Changing a helical minibinder against interleukin-23 subunit alpha

An arginine stands out on one helix of interleukin-23 subunit alpha from Colubroidea, its long, charged side chain about a turn away from an isoleucine and a leucine. Such a surface offers a partner both hydrogen bonds and nonpolar packing. This protein was the target for a 63-residue minibinder made of two helices and a connecting loop.

Target sequence: MMLHTGHPLQSSLLYLLLLFAASRGMRLPLETDIDWQGCKTASQEILKHLQKLKVTKVEKPLNISLPRRIECNDHCDPDSLGKNSTLCLMKIRWGLHRYQELLTQYAKSDTTTGLRTAMTNLLQLLRKDESSSPAKPIQEWEKSHVVDVILQRLQLFAILMARVFSHCAALNRM

Starting binder sequence: SEKLKELLEDNKFISKMAIEILEKMIENSDDEEEIKEIKDFKKYVKKLIKSMIKKIEEAIKNE

Predicted starting complex, target first:
Amino acid sequence: MMLHTGHPLQSSLLYLLLLFAASRGMRLPLETDIDWQGCKTASQEILKHLQKLKVTKVEKPLNISLPRRIECNDHCDPDSLGKNSTLCLMKIRWGLHRYQELLTQYAKSDTTTGLRTAMTNLLQLLRKDESSSPAKPIQEWEKSHVVDVILQRLQLFAILMARVFSHCAALNRM
Amino acid sequence: SEKLKELLEDNKFISKMAIEILEKMIENSDDEEEIKEIKDFKKYVKKLIKSMIKKIEEAIKNE
Repeated sequence: MMLHTGHPLQSSLLYLLLLFAASRGMRLPLETDIDWQGCKTASQEILKHLQKLKVTKVEKPLNISLPRRIECNDHCDPDSLGKNSTLCLMKIRWGLHRYQELLTQYAKSDTTTGLRTAMTNLLQLLRKDESSSPAKPIQEWEKSHVVDVILQRLQLFAILMARVFSHCAALNRM
Repeated sequence: SEKLKELLEDNKFISKMAIEILEKMIENSDDEEEIKEIKDFKKYVKKLIKSMIKKIEEAIKNE
């Protein structure tokens, strides 16, 4: 019931529900009918777009909320994916959606059109349509750097995402 | 084994792209803490990809 609000607290409650289900050996049906090969291909296209973009170093701190990077405690390593991929995939879905919102809000330009289109294609394959919190206000001096920080964080995220989808595509047909 | 060879090529592609992106980030940074974070992330990514490539190569040899 409460999962439809899109607030960070609701995302935390969904995460706890997934942990509870995983602790009981249950698999939530969120992974049913996903086109893993399509997701793999779309994630590789996102990497190609990101490789071509120029990203300038940001020297000043930003006051916006960015998705966390995928790290070892997100259960996205190969061994964790073999046991239960639901937690990793949920973090990927929410992060990808958040980055798309950030790009649309702060970096909508001809330069990012190909990237934003590739991200939309992947989100459609994941069948995810969630609201997120509004972007926090930024300081005037931070506006000139916000795109570069978003793109830098997205590059790190997409590297791990592409590996995860390649892994899942291989496992799904084993 | 055609599927395993495709997975191997996928991992090599992702490794090449990841290294190029991360090295450019390191080159463009003058913040020592940021450089350390990116280098740590690069090590983590390389470890994950190297482990996967090794498992795929062993699976191909055991066919």

All structures and binding outcomes described here were computed, and none was measured. Each variant was made from the best design up to that point, called the baseline, and compared with it. The first baseline was the starting binder, which the model could not place on the target with confidence.

The first variant carried M17->Q in the binder's first helix, and once this change was in the sequence, predicted affinity was lower. Glutamine is about as long as methionine but ends in a polar amide, so it is less suited to burial. Neither design had a reliable placement, however, and the loss could not be traced to a contact. The change was dropped.

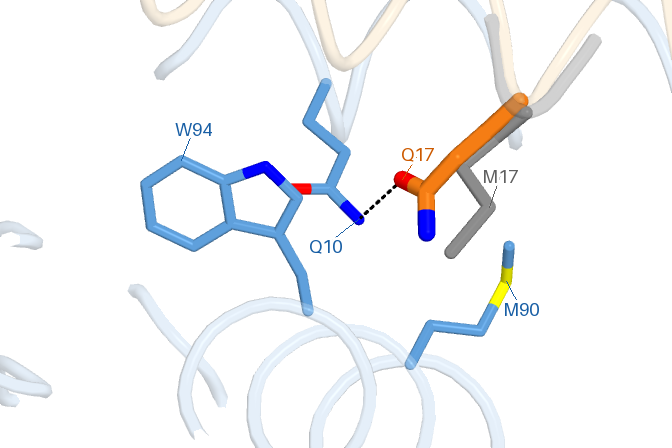
Binder change M17->Q, with the old binder laid onto the new pose, the old side chain in gray, the new one in orange, and target residues Q10, M90 and W94 in blue. Throughout, dashed lines are the polar contacts of just the one model drawn; the discussion ignores those that don't recur across predictions.

Next came F13->K/E20->D, both in the first helix, which per the model probably impaired recognition of the target. An aromatic ring gave way to a positive charge, and an acidic side chain became shorter. With the binding geometry uncertain before and after, and the changes made together, neither could be singled out. The baseline stayed as it was.

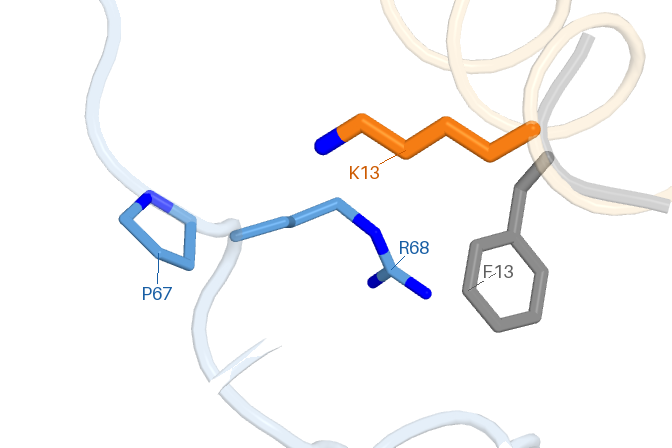
Binder change F13->K with target residues P67 and R68, the old binder laid onto the new pose.

Introduced into the binder, S29->A/E34->G compromised the predicted affinity. The pair removed a hydroxyl from the loop and a negative charge from the beginning of the second helix. Glycine tends to loosen helices, which may have contributed, but there was no dependable complex in which to check that idea. Neither change was kept.

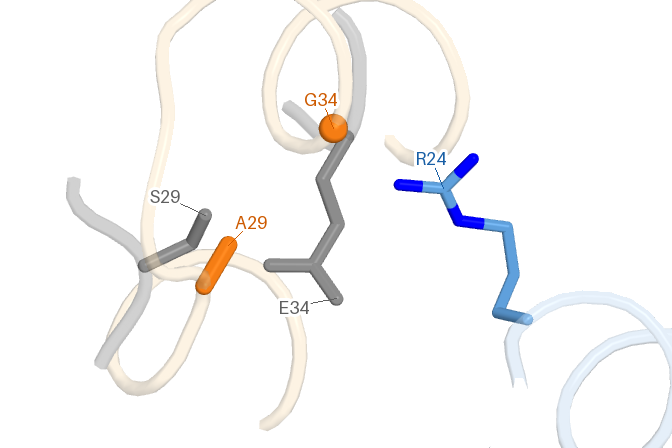
Binder changes S29->A/E34->G with target residue R24, the old binder laid onto the new pose.

With A18->K, the modelled complex seemed more loosely bound. A small side chain in the first helix became long and charged, and one possible reading was that the position lacked room for it. The binder's location remained unresolved, so this was only an inference. Alanine stayed.

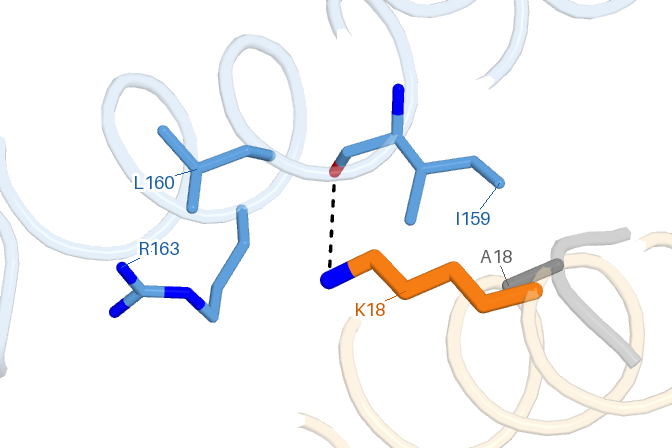
Binder change A18->K with target residues I159, L160 and R163.

For L48->Y, in the second helix, the direction of predicted binding was downward. Tyrosine replaced a branched aliphatic group with a larger, flat ring bearing a hydroxyl. Neither version docked convincingly enough for contacts to explain the difference, and leucine was retained.

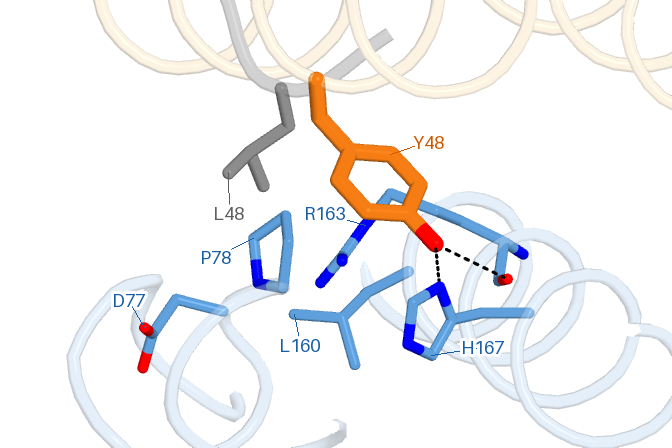
Binder change L48->Y with target residues D77, P78, L160, R163 and H167.

The computed effect of L48->W/M52->L was a decrease in binding. These positions lay one turn apart on the second helix, and both remained hydrophobic while changing shape. The extra bulk did not give the binder a well-defined seat on the target, and the pair was set aside.

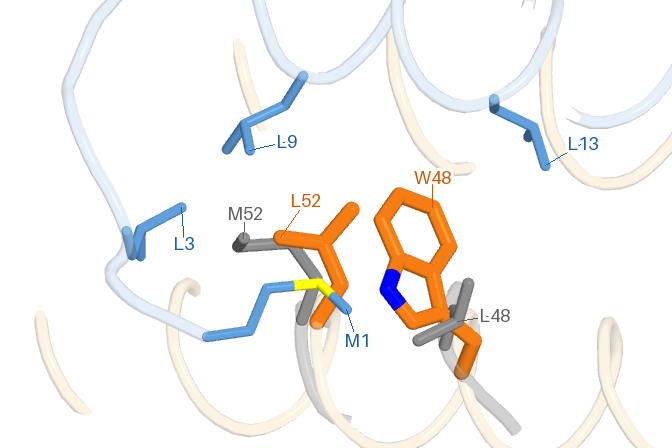
Binder changes L48->W/M52->L with target residues M1, L3, L9 and L13, the old binder laid onto the new pose.

Once F13->Q/M17->A was in the sequence, expected affinity was lower. Together the changes stripped much of the nonpolar surface from neighbouring turns of the first helix. That surface may have been useful for packing, although neither design offered trustworthy contacts to show it. The starting binder remained the baseline.

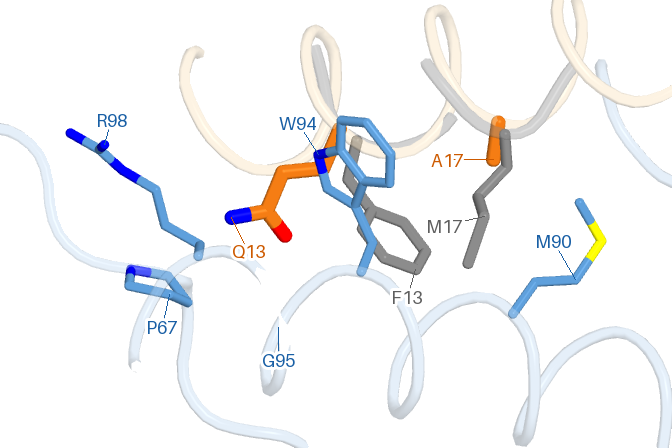
Binder changes F13->Q/M17->A with target residues P67, M90, W94, G95 and R98, the old binder laid onto the new pose.

According to the model, F13->M/L48->A probably weakened recognition of the target. The first helix traded a rigid ring for a flexible chain, while the second lost most of a leucine side chain. Placement was again uncertain and the two effects could not be separated. Both changes were discarded.

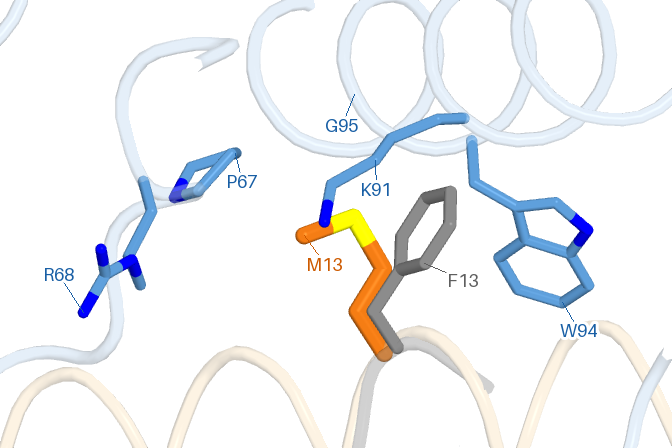
Binder change F13->M with target residues P67, R68, K91, W94 and G95, the old binder laid onto the new pose.

Introduced alone, F13->Q gave a poorer predicted affinity and was not kept. There were still no reliable contacts to compare, but this variant isolated position 13. Its result agreed with the paired changes that had put lysine, glutamine or methionine there, suggesting that the phenylalanine ring was worth having.

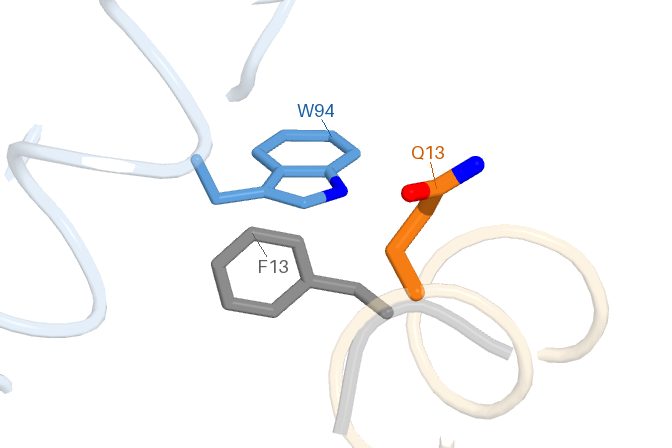
Binder change F13->Q with target residue W94, the old binder laid onto the new pose.

With L4->K/L22->K, the complex appeared less tightly bound in the model. Two leucines of the first helix became charged. Leucines often hold helices against each other or against a partner, and burying lysine in either role is costly, though the unsettled pose left the cause open. The baseline was unchanged.

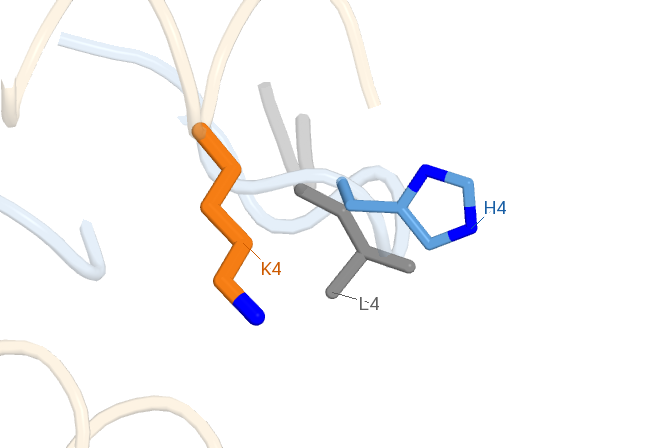
Binder change L4->K with target residue H4, the old binder laid onto the new pose.

For E34->K, near the beginning of the second helix, predicted binding moved sharply upward. Where the baseline had no credible placement, this variant had a defined one, with binder N11 hydrogen-bonded to target S166 and binder F13 and M17 resting against target K48. The new K34 itself only grazed target Q152, so its contacts did not explain so large a gain.

Position 34 followed a run of acidic binder residues, and replacing the glutamate may have eased local repulsion or altered how the helix began. Losing the charge was evidently no guarantee, since the earlier variant with glycine there and alanine at 29 had fared worse. E34->K was carried forward as the new baseline.

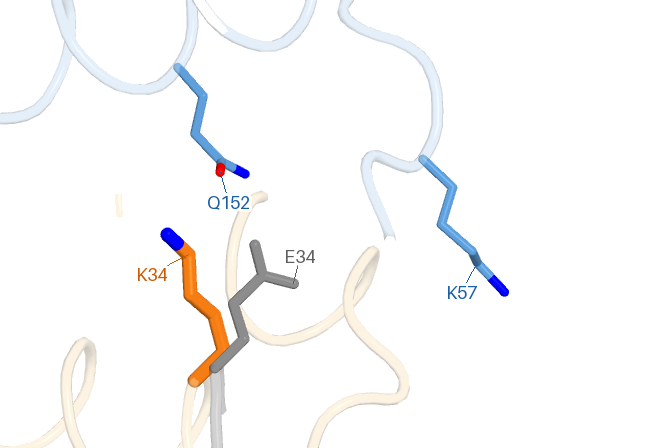
Binder change E34->K with target residues K57 and Q152.

The computed result of N11->D/M17->L, both in the first helix, was a large decrease in binding. In the baseline, binder N11 had formed its hydrogen bond with target S166, and binder M17 had lain against target K48 and Q51. The variant adopted a different pose, with D11 against target L9 and L17 against target M90. Unlike asparagine, a charged aspartate side chain cannot donate a hydrogen bond, which might have undone the link to S166. This variant alone could not assign the loss to either change, and it was dropped.

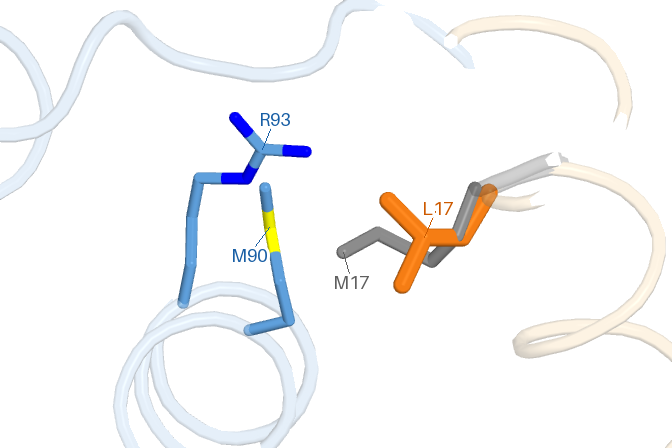
Binder change M17->L with target residues M90 and R93, the old binder laid onto the new pose.

Once F13->D was in the sequence, predicted affinity was far lower. Binder F13 had leaned on target K48, whereas D13, in a repositioned binder, merely brushed target P67, R68 and W94. An acid facing a lysine can look attractive on paper, but much of a lysine is a hydrocarbon chain against which a ring can lie. The likely need here was that broad nonpolar contact, consistent with every other replacement tried at position 13. Phenylalanine stayed.

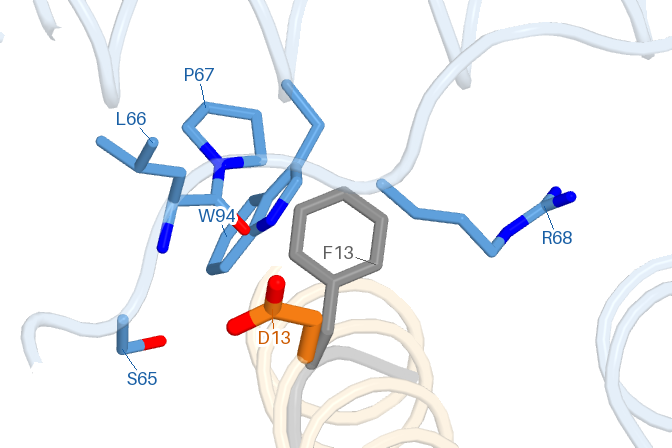
Binder change F13->D with target residues S65, L66, P67, R68 and W94, the old binder laid onto the new pose.

Per the model, A18->S/M52->Q probably enhanced recognition of the target. In the first helix, S18 sat against target I159 just as alanine had. In the second, M52 had touched target H167 and A170, while Q52 nestled among target P78, R163 and H167 and made hydrogen bonds with R163, including its backbone. Elsewhere, binder D30 lost its contact with target K57, and binder Y44 lost its contact with target C72.

Glutamine has roughly the reach of methionine, and its amide can both donate and accept hydrogen bonds, which suits an arginine with an accessible backbone. This was a plausible source of the gain, although neither change was tested alone. Both joined K34 in the baseline.

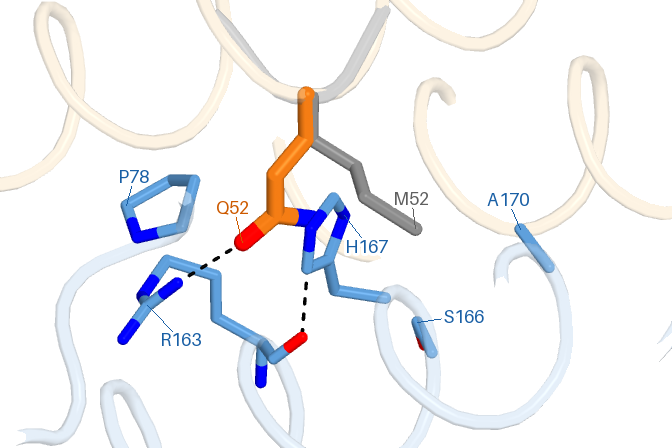
Binder change M52->Q with target residues P78, R163, S166, H167 and A170.

Introduced into that baseline, M17->L/K34->P improved the predicted affinity. Binder M17 had contacted target L47, K48 and Q51, and L17 kept L47 and Q51 while giving up K48. Binder K34 had by then only skimmed target V58, and P34 had no persistent contact with the target.

The contacts alone did not account for the gain. Leucine may have fitted target L47 with less flexibility to lose, and proline can be well suited to the first turn of a helix. The result did show that lysine was not essential at 34, and it cast suspicion on N11->D in the earlier pair containing M17->L, although the surrounding sequence differed. Both changes were carried forward.

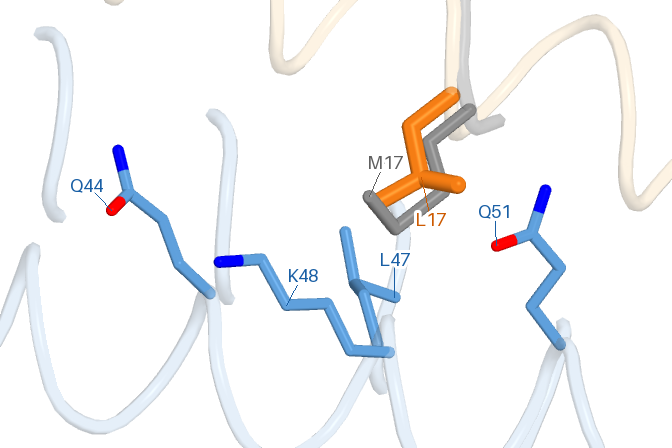
Binder change M17->L with target residues Q44, L47, K48 and Q51.

With S18->L/Q52->W, the modelled complex seemed much more loosely bound. Binder S18 had fitted against target I159, and binder Q52 had lain by target P78 and H167 while hydrogen-bonding to R163. After the changes, the binder could no longer be placed reliably. Both new side chains were larger, and tryptophan could not reproduce the amide's bonding, so crowding and lost hydrogen bonds were both reasonable explanations. Neither change was kept.

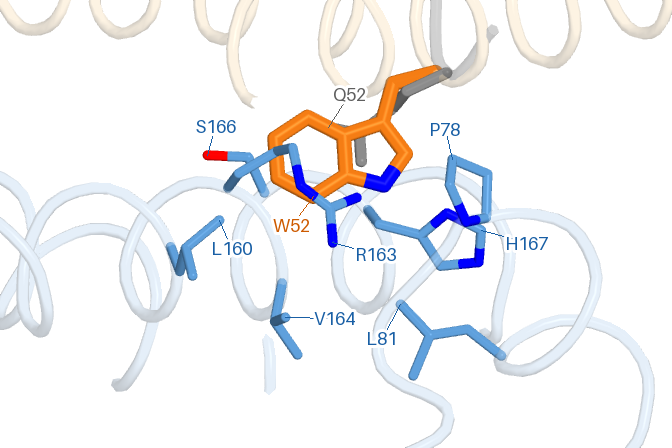
Binder change Q52->W with target residues P78, L81, L160, R163, V164, S166 and H167, the variant laid onto the earlier design's pose.

The best design overall differed from the start by M17->L/A18->S/E34->P/M52->Q. It was predicted to bind far better than the starting binder, and its interface was modelled with confidence.

Final binder sequence: SEKLKELLEDNKFISKLSIEILEKMIENSDDEEPIKEIKDFKKYVKKLIKSQIKKIEEAIKNE

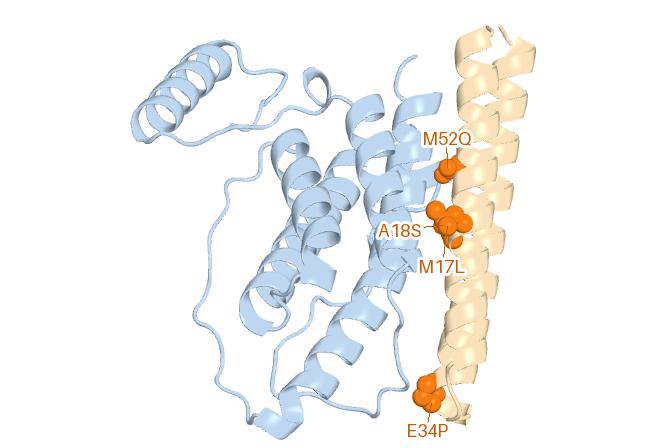
The whole final complex, with the target in pale blue, the binder in pale orange and the side chains that differ from the start as orange spheres.

The predictions favored a binder that laid a mostly nonpolar stripe of its first helix along the target's helices. Binder L4 and L7 met target A170, I14 met target Q44 and A162, and F13 covered target K48. Binder L17 and I21 rested on target L47 and Q51, while S18, I21 and L22 gathered around target I159, and M25 reached target Q152, Q155 and L156. Polar links bordered the stripe: a salt bridge from binder D10 to target K40, and hydrogen bonds from binder N11 to the backbone of target S166 and from binder E20 to target Q51.

On the second helix, binder F41 and V45 covered the target's hydrophobic L156, I159 and L160, and I56 met target A170 and L171. Around target R163, binder L48 supplied packing and Q52 supplied hydrogen bonds, with binder K55 forming a salt bridge to target D79. Many of these positions were never varied, so their roles rested on the modelled structure alone.

Where changes were tried, the predictions favored an aromatic ring at 13, nonpolar side chains at 17 and 48, a small residue at 18, amides at 11 and 52, and lysine or proline in place of glutamate at 34. They disfavored polar replacements at 13 and 17, lysine at 18 and tyrosine at 48. On the weaker evidence of paired changes, they also argued against an acid at 11, charges at 4 and 22, glycine at 34, and extra bulk at 18 and 52, where the binder faced target I159 and R163.